Mutating a nanobody against a rotifer Apple domain

The target is an Apple domain-containing protein from an unclassified Rotaria, and the sequence used here may be just one domain of it.

Target sequence: MMMLLMVDSEFQYLNLSSQPLATNTVTNIRQCQMMCVIQEQCRTINFHESTNQCELFADTPGNGGVISTRFGTKAMVTIDGTRIPAG

The site includes a helical stretch from R30 to I38, strand residues R43 and T78, and loop residues such as M2, Q39, E40 and D80. The binder is a 118-residue nanobody, numbered sequentially rather than by an antibody scheme.

Starting nanobody: QVQLVESGGGLVQAGGSLRLSCAASGSVSSILIMGWYRQAPGKERELVAAIFTGDGGTYYADSVKGRFTISRDNAKNTVYLQMNSLKPEDTAVYYCAARLYGSYRLYWGQGTQVTVSS

Predicted structure:
Amino acid sequence: MMMLLMVDSEFQYLNLSSQPLATNTVTNIRQCQMMCVIQEQCRTINFHESTNQCELFADTPGNGGVISTRFGTKAMVTIDGTRIPAG
Amino acid sequence: QVQLVESGGGLVQAGGSLRLSCAASGSVSSILIMGWYRQAPGKERELVAAIFTGDGGTYYADSVKGRFTISRDNAKNTVYLQMNSLKPEDTAVYYCAARLYGSYRLYWGQGTQVTVSS
């Protein structure tokens, strides 16, 4: 599974009452990515560099949410594996 | 498909140690990440530790940092969880999980009970 990195970007739900799957403190974006990769529902993350906060989301941009500019935050979105099937 | 088999659970006194093992079989070359979850009675399953099979990058939950170590045997497709300084709060069923390249599905082991008595 590959994830696309977007610098100075934040995923936000269009529905303001929607919540992330989880919010955790990690040491770097790679650990945030790992948490997403090991969780079946996770599709998108935000990593906030100033607070080391990692937010996990079940949805992707264009499907429940959007990407907005936010300096000091990085977003990553899963790229569906159409190249090689699971197994 | 992969099959995951945990071993090494048991009963231990607080302050003690256990080493869990998770042996993977099947499409093991496709494993991207392996990890350990735990579930205590009445609580949701939580991620404890994980390791990427490629470069060996690791993750630990804050509650276990400094006490637990995840490692992988290159030749045996086996991950280990070394659990030191165990506390009663670590009592749970521990599950091995794996994610394969190109799949959203996690594969799960059957779980192994760890009980830490005070």

All structures and binding effects described here come from computation, not measurement. Each candidate is made from the best design so far, called the reference, and compared with it. The first reference is the starting nanobody, which has no reliably predicted position on the target.

1. What happens with L32→R/F52→Y, in the binder's CDR1 and CDR2? The candidate ranks lower. Arginine adds a charge and tyrosine a hydroxyl, but neither this design nor the reference is placed reliably, so no contact can explain the difference.

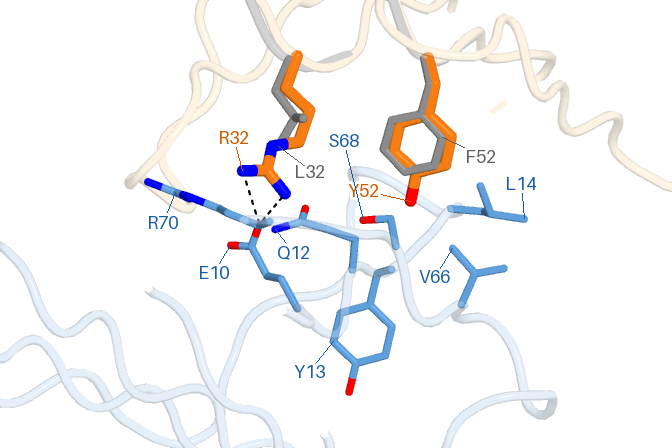
L32→R/F52→Y near target Y13, L14 and R70, with the old binder laid onto the new pose, old side chains in gray, new ones in orange and target residues in blue. Here and below, any dashes link polar atoms that lie close in one sampled model; the text follows the consensus of the predictions, so the two can differ.

2. How does an exchange of aromatics fare, Y59→W/Y104→F in CDR2 and CDR3? It gives a predicted loss. One ring system grows and the other gives up its hydroxyl, while the binding arrangement remains uncertain.

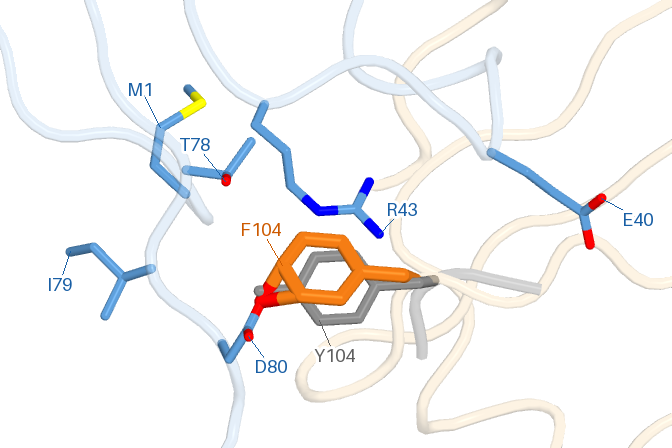
Y104→F with target E40, R43, T78 and D80.

3. What about D55→E/R99→K, which keeps an acid in CDR2 and a base in CDR3? This pair ranks worse. The charges are conserved while reach and hydrogen-bonding geometry change, but there is no dependable model of the complex in which to trace the effect.

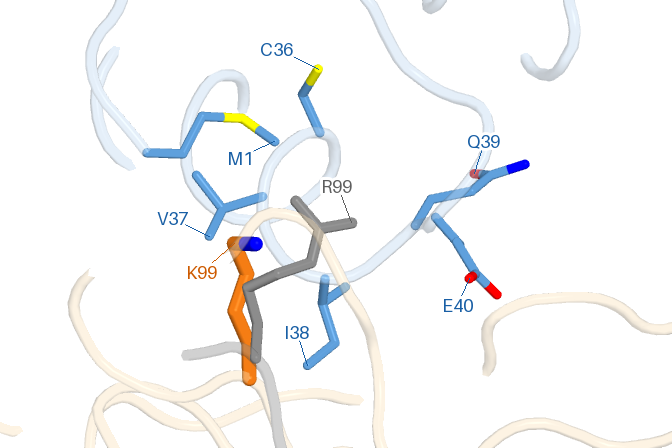
R99→K with target V37, I38, Q39 and E40.

4. Suppose the same CDR2 acid becomes aromatic and a CDR3 leucine becomes more flexible, in D55→F/L100→M? The change is predicted to be damaging. The extra hydrophobic surface does not give the nanobody a settled position.

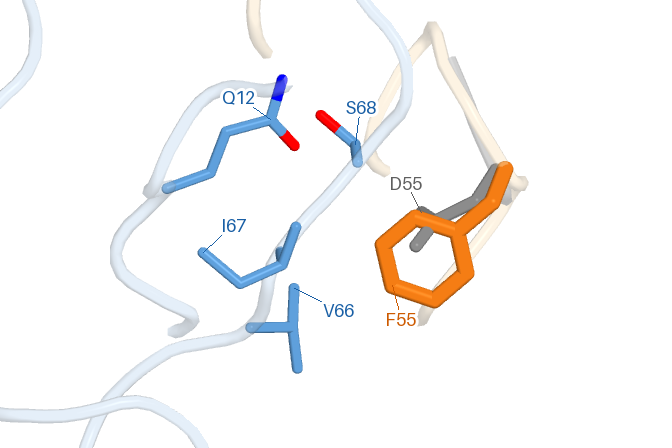
D55→F near target Q12, V66, I67 and S68, with the old binder laid onto the new pose.

5. What do two conservative mutations late in CDR3, R105→K/L106→I, do? They rank lower. A base and a hydrophobe are each replaced by a close relative, and with the docking still unresolved, the cause is unclear.

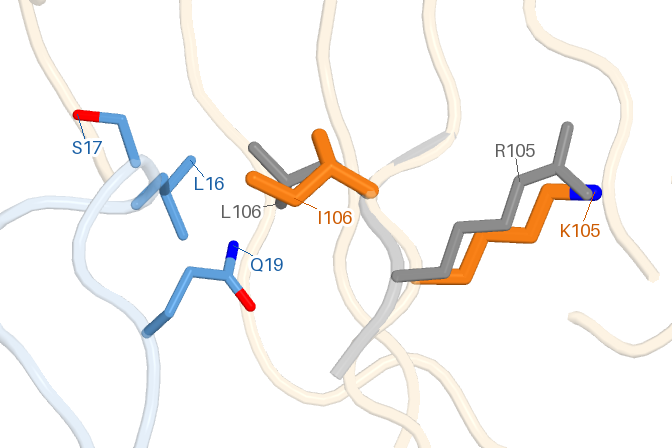
R105→K/L106→I near target L16, S17 and Q19, with the old binder laid onto the new pose.

6. How does S27→G/L100→I, in CDR1 and CDR3, compare? The result is a predicted loss. Glycine generally loosens a backbone and isoleucine restricts it, but no trustworthy interface emerges to show whether either matters here.

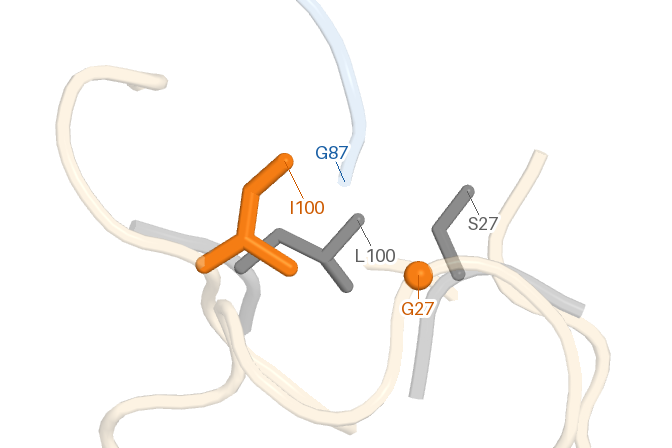
S27→G/L100→I with target G87.

7. And if that isoleucine is paired with a neighboring mutation, as L100→I/Y101→H? The candidate ranks worse. Histidine offers CDR3 a smaller, more polar ring than tyrosine, and the nanobody's placement stays in doubt.

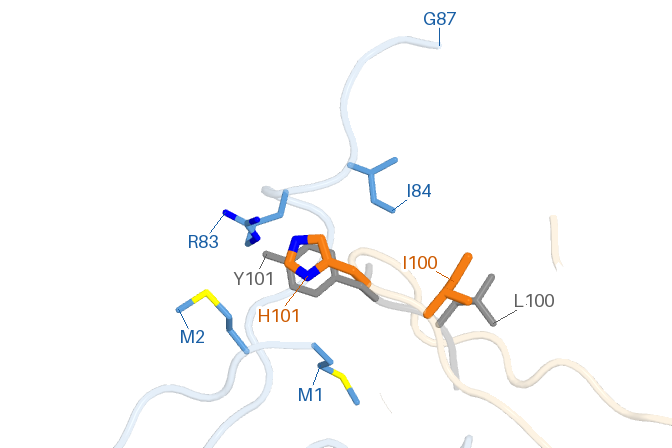
L100→I/Y101→H with target M1, M2, R83 and I84.

8. What follows from putting smaller polar side chains in CDR3 with Y104→H/R105→N? Binding is predicted to be weaker. The loop gives up aromatic surface and a positive charge, though there are no dependable contacts to tie the result to.

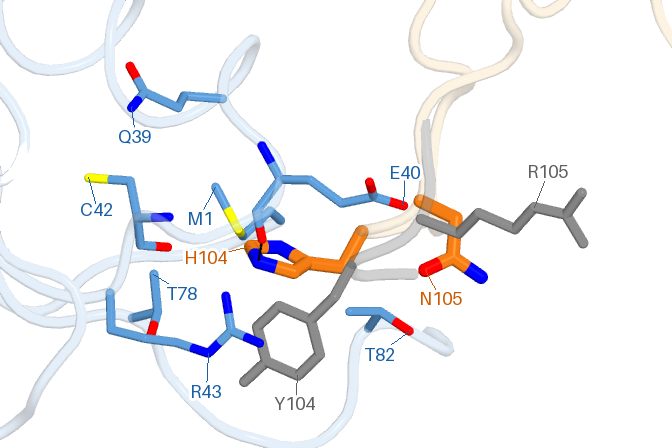
Y104→H/R105→N with target Q39, E40, R43 and T78.

9. What if two aromatic rings are removed, one each from CDR2 and CDR3, by F52→V/Y104→P? This ranks lower. Proline also constrains the backbone, but the complex is too uncertain to separate these effects. The starting nanobody remains the reference.

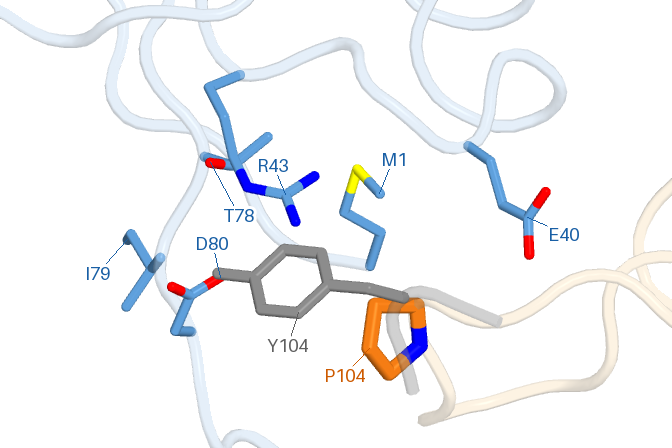
Y104→P with target E40, R43, T78 and D80.

10. How does G57→S/Y101→V, in CDR2 and CDR3, turn out? It ranks higher and becomes the reference. The nanobody now has a credible position against the target's helix. Binder S57 only grazes target R30 and M34, and binder V101 makes no consistent contact. The benefit may therefore be indirect, perhaps through loop shape, and cannot be assigned to either mutation alone.

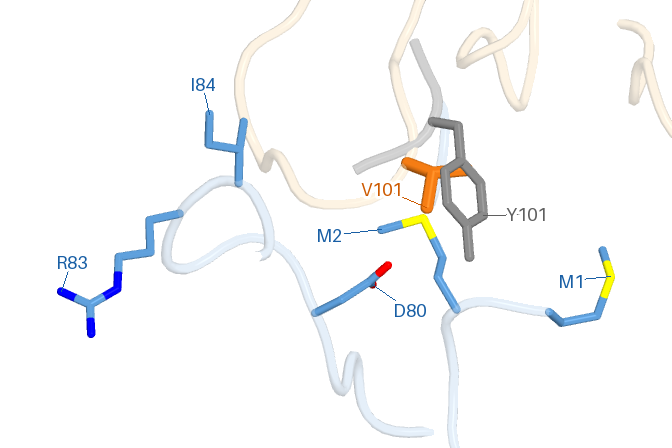
Y101→V with target M1, M2, R83 and I84.

11. What comes of two histidines in CDR3, R99→H/V101→H? A large predicted loss, and the docking becomes unreliable. In the reference, binder R99 lies against target V37 and hydrogen-bonds to its backbone. Histidine may be too short to do the same, although the mutation at 101, which had no lasting contact to lose, could also contribute.

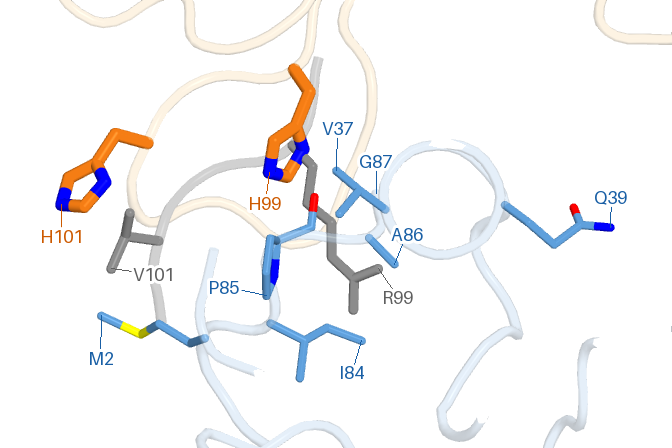
R99→H/V101→H with target M2, V37, Q39 and I84.

12. How about two glutamines there instead, R105→Q/L106→Q? The candidate ranks far worse and has no settled placement. Binder R105 only brushes target E40 in the reference, whereas L106 rests against I38, Q39 and E40. Losing that nonpolar contact is a plausible cause, but the charge removed near E40 may matter too.

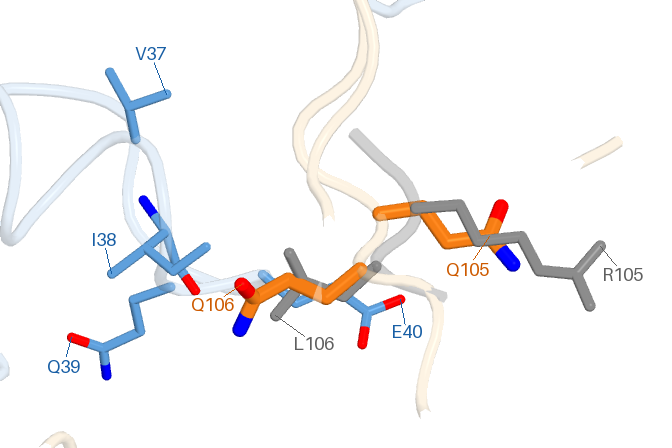
R105→Q/L106→Q with target I38, Q39 and E40, the variant laid onto the earlier design's pose.

13. What is the effect of enlarging a side chain in each of CDR1 and CDR2 with I33→F/F52→Y? It is predicted to be severely damaging. In the reference, binder I33 covers target M34, V37 and I38, and F52 meets M1, R30, M34 and V37. The candidate no longer docks convincingly, which suggests that this shared patch of helix is sensitive to side-chain shape.

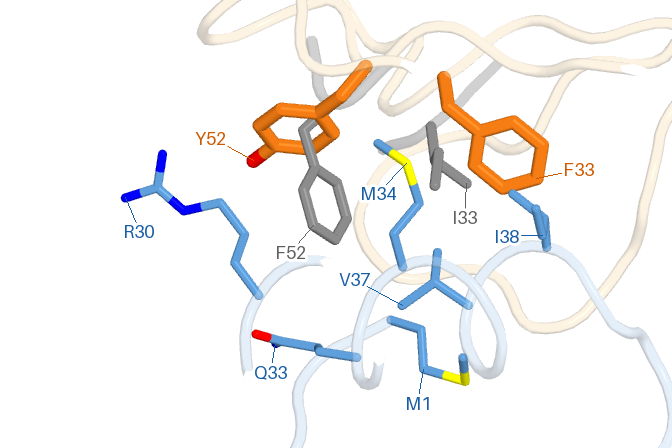
I33→F/F52→Y with target R30, M34, V37 and I38.

14. What if CDR1 gains a tyrosine and CDR3 gives one up, in G35→Y/Y104→Q? This ranks much lower, with no reliable complex. Binder G35 just reaches target I38, so a ring there might crowd the interface. Binder Y104 lies against target R43, T78, D80 and G81 and hydrogen-bonds to T78, a broad contact that glutamine may not reproduce. Either mutation could be responsible.

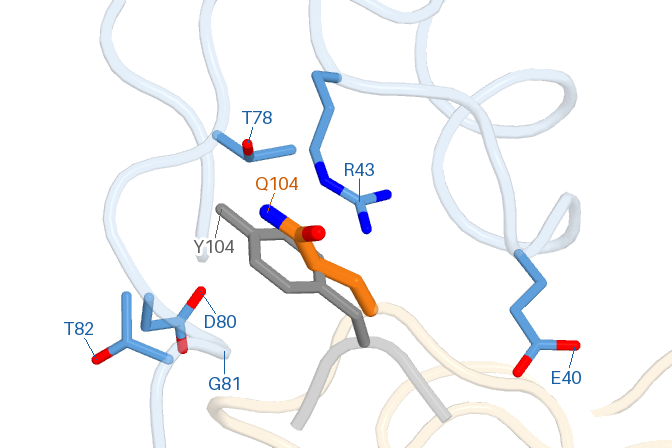
Y104→Q with target R43, T78, D80 and G81, the variant laid onto the earlier design's pose.

15. How does Y59→L/S103→T, in CDR2 and CDR3, compare? It brings a large predicted gain and is carried forward. Binder L59 sits against target Q31, M34 and M35, just as the tyrosine did. At binder 103, a faint contact with target G81 disappears, and framework L47 loses its contact with target M35. Leucine may fit the methionines more comfortably, but the contacts do not explain the size of the gain or say which mutation supplies it.

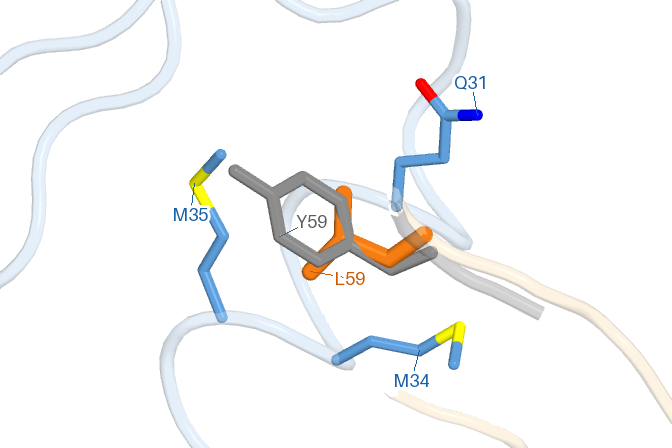
Y59→L with target Q31, M34 and M35.

16. What happens when the aromatic ring moves from CDR2 to CDR1, through L32→F/F52→I? The candidate is predicted to bind far more weakly, and its position becomes uncertain. In the reference, binder L32 touches target V37, while F52 spans R30, Q33, M34 and V37. Isoleucine probably covers less of that surface, and phenylalanine may be awkward at 32.

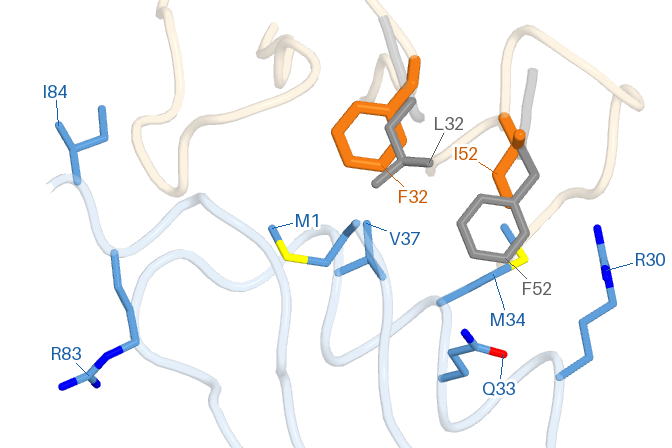
L32→F/F52→I with target R30, Q33, M34 and V37.

17. What about a larger ring in CDR2 and a new charge in CDR3, F52→W/L106→K? The pair ranks lower. Binder W52 keeps the phenylalanine's partners. K106 retains the backbone hydrogen bond to target E40, adds a salt bridge to it, and replaces leucine's packing against I38 with a hydrogen bond to that residue's backbone. Binder T58 also gains a backbone hydrogen bond to target Q31. However, the binder's framework Y37 loses both its packing and its hydrogen bond with I38. The new polar contacts apparently do not make up for the poorer coverage of I38, though tryptophan may have its own cost.

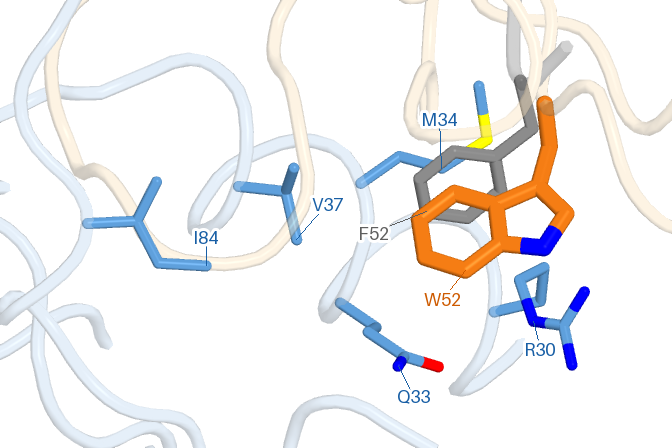
F52→W with target R30, Q33, M34 and V37.

18. How do adjacent aromatic and acidic mutations in CDR1, L32→F/I33→D, fare? They give a large predicted loss and leave the docking unresolved. In the reference, both binder residues touch target V37, and I33 also meets M34 and I38. Burying aspartate there would probably be costly, but F32 also appears in candidate 16 and may share the blame.

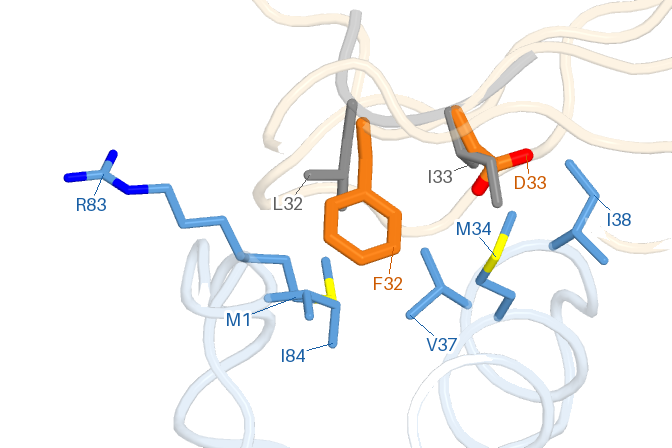
L32→F/I33→D with target M34, V37 and I38, the variant laid onto the earlier design's pose.

19. What results from L32→I/T58→L, in CDR1 and CDR2? The candidate ranks better and becomes the reference. Binder I32 keeps the contact with target V37 and also reaches M2. L58, like the threonine before it, only skims target Q31 and M34, while neighboring binder S57 gains a hydrogen bond to target R30. Wider packing and the new bond could both help, but neither mutation is tested alone.

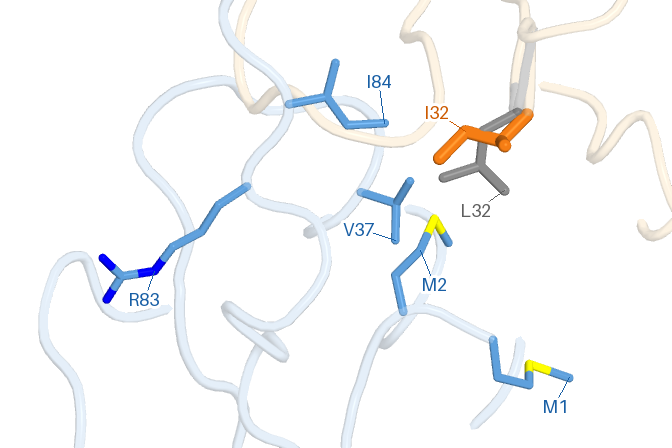
L32→I with target M2, V37 and I84.

Candidate 19 is the best design overall, carrying L32→I/G57→S/T58→L/Y59→L/Y101→V/S103→T. It ranks far above the starting nanobody, although its interface is predicted with only moderate confidence.

Final nanobody: QVQLVESGGGLVQAGGSLRLSCAASGSVSSIIIMGWYRQAPGKERELVAAIFTGDGSLLYADSVKGRFTISRDNAKNTVYLQMNSLKPEDTAVYYCAARLVGTYRLYWGQGTQVTVSS

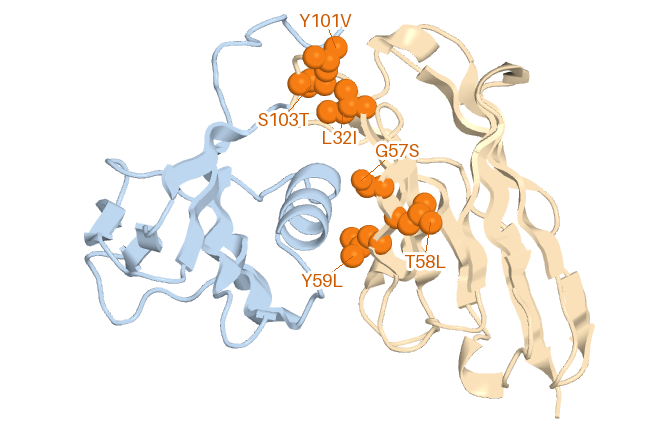
The final complex, with the target in pale blue, the binder in pale orange and side chains that differ from the start as orange spheres.

What does this target want from a binder? The predictions favor close, nonpolar coverage of its helix, especially M34, V37 and I38. On the binder, that means aliphatic side chains at 32, 33, 59 and 106 and phenylalanine at 52, with framework Y37 and L47 also resting on target I38.

Around this patch, the favored design has well-placed polar partners. Binder D55 forms a salt bridge with target R30, and S57 hydrogen-bonds to it. Binder R99 and Y37 hydrogen-bond to the backbones of target V37 and I38, respectively, and the backbone of binder L106 bonds to target E40. Binder Y104 lays its ring against target R43 and T78 and hydrogen-bonds to T78.

The predictions disfavor candidates with aromatic bulk at binder 32, 33 or 35, an acid at 33, a polar or charged side chain at 106, or replacements for F52, R99 or Y104. Even an added salt bridge does not ensure a higher rank when packing is lost. Because every candidate changes two residues, these preferences for individual positions remain inferences.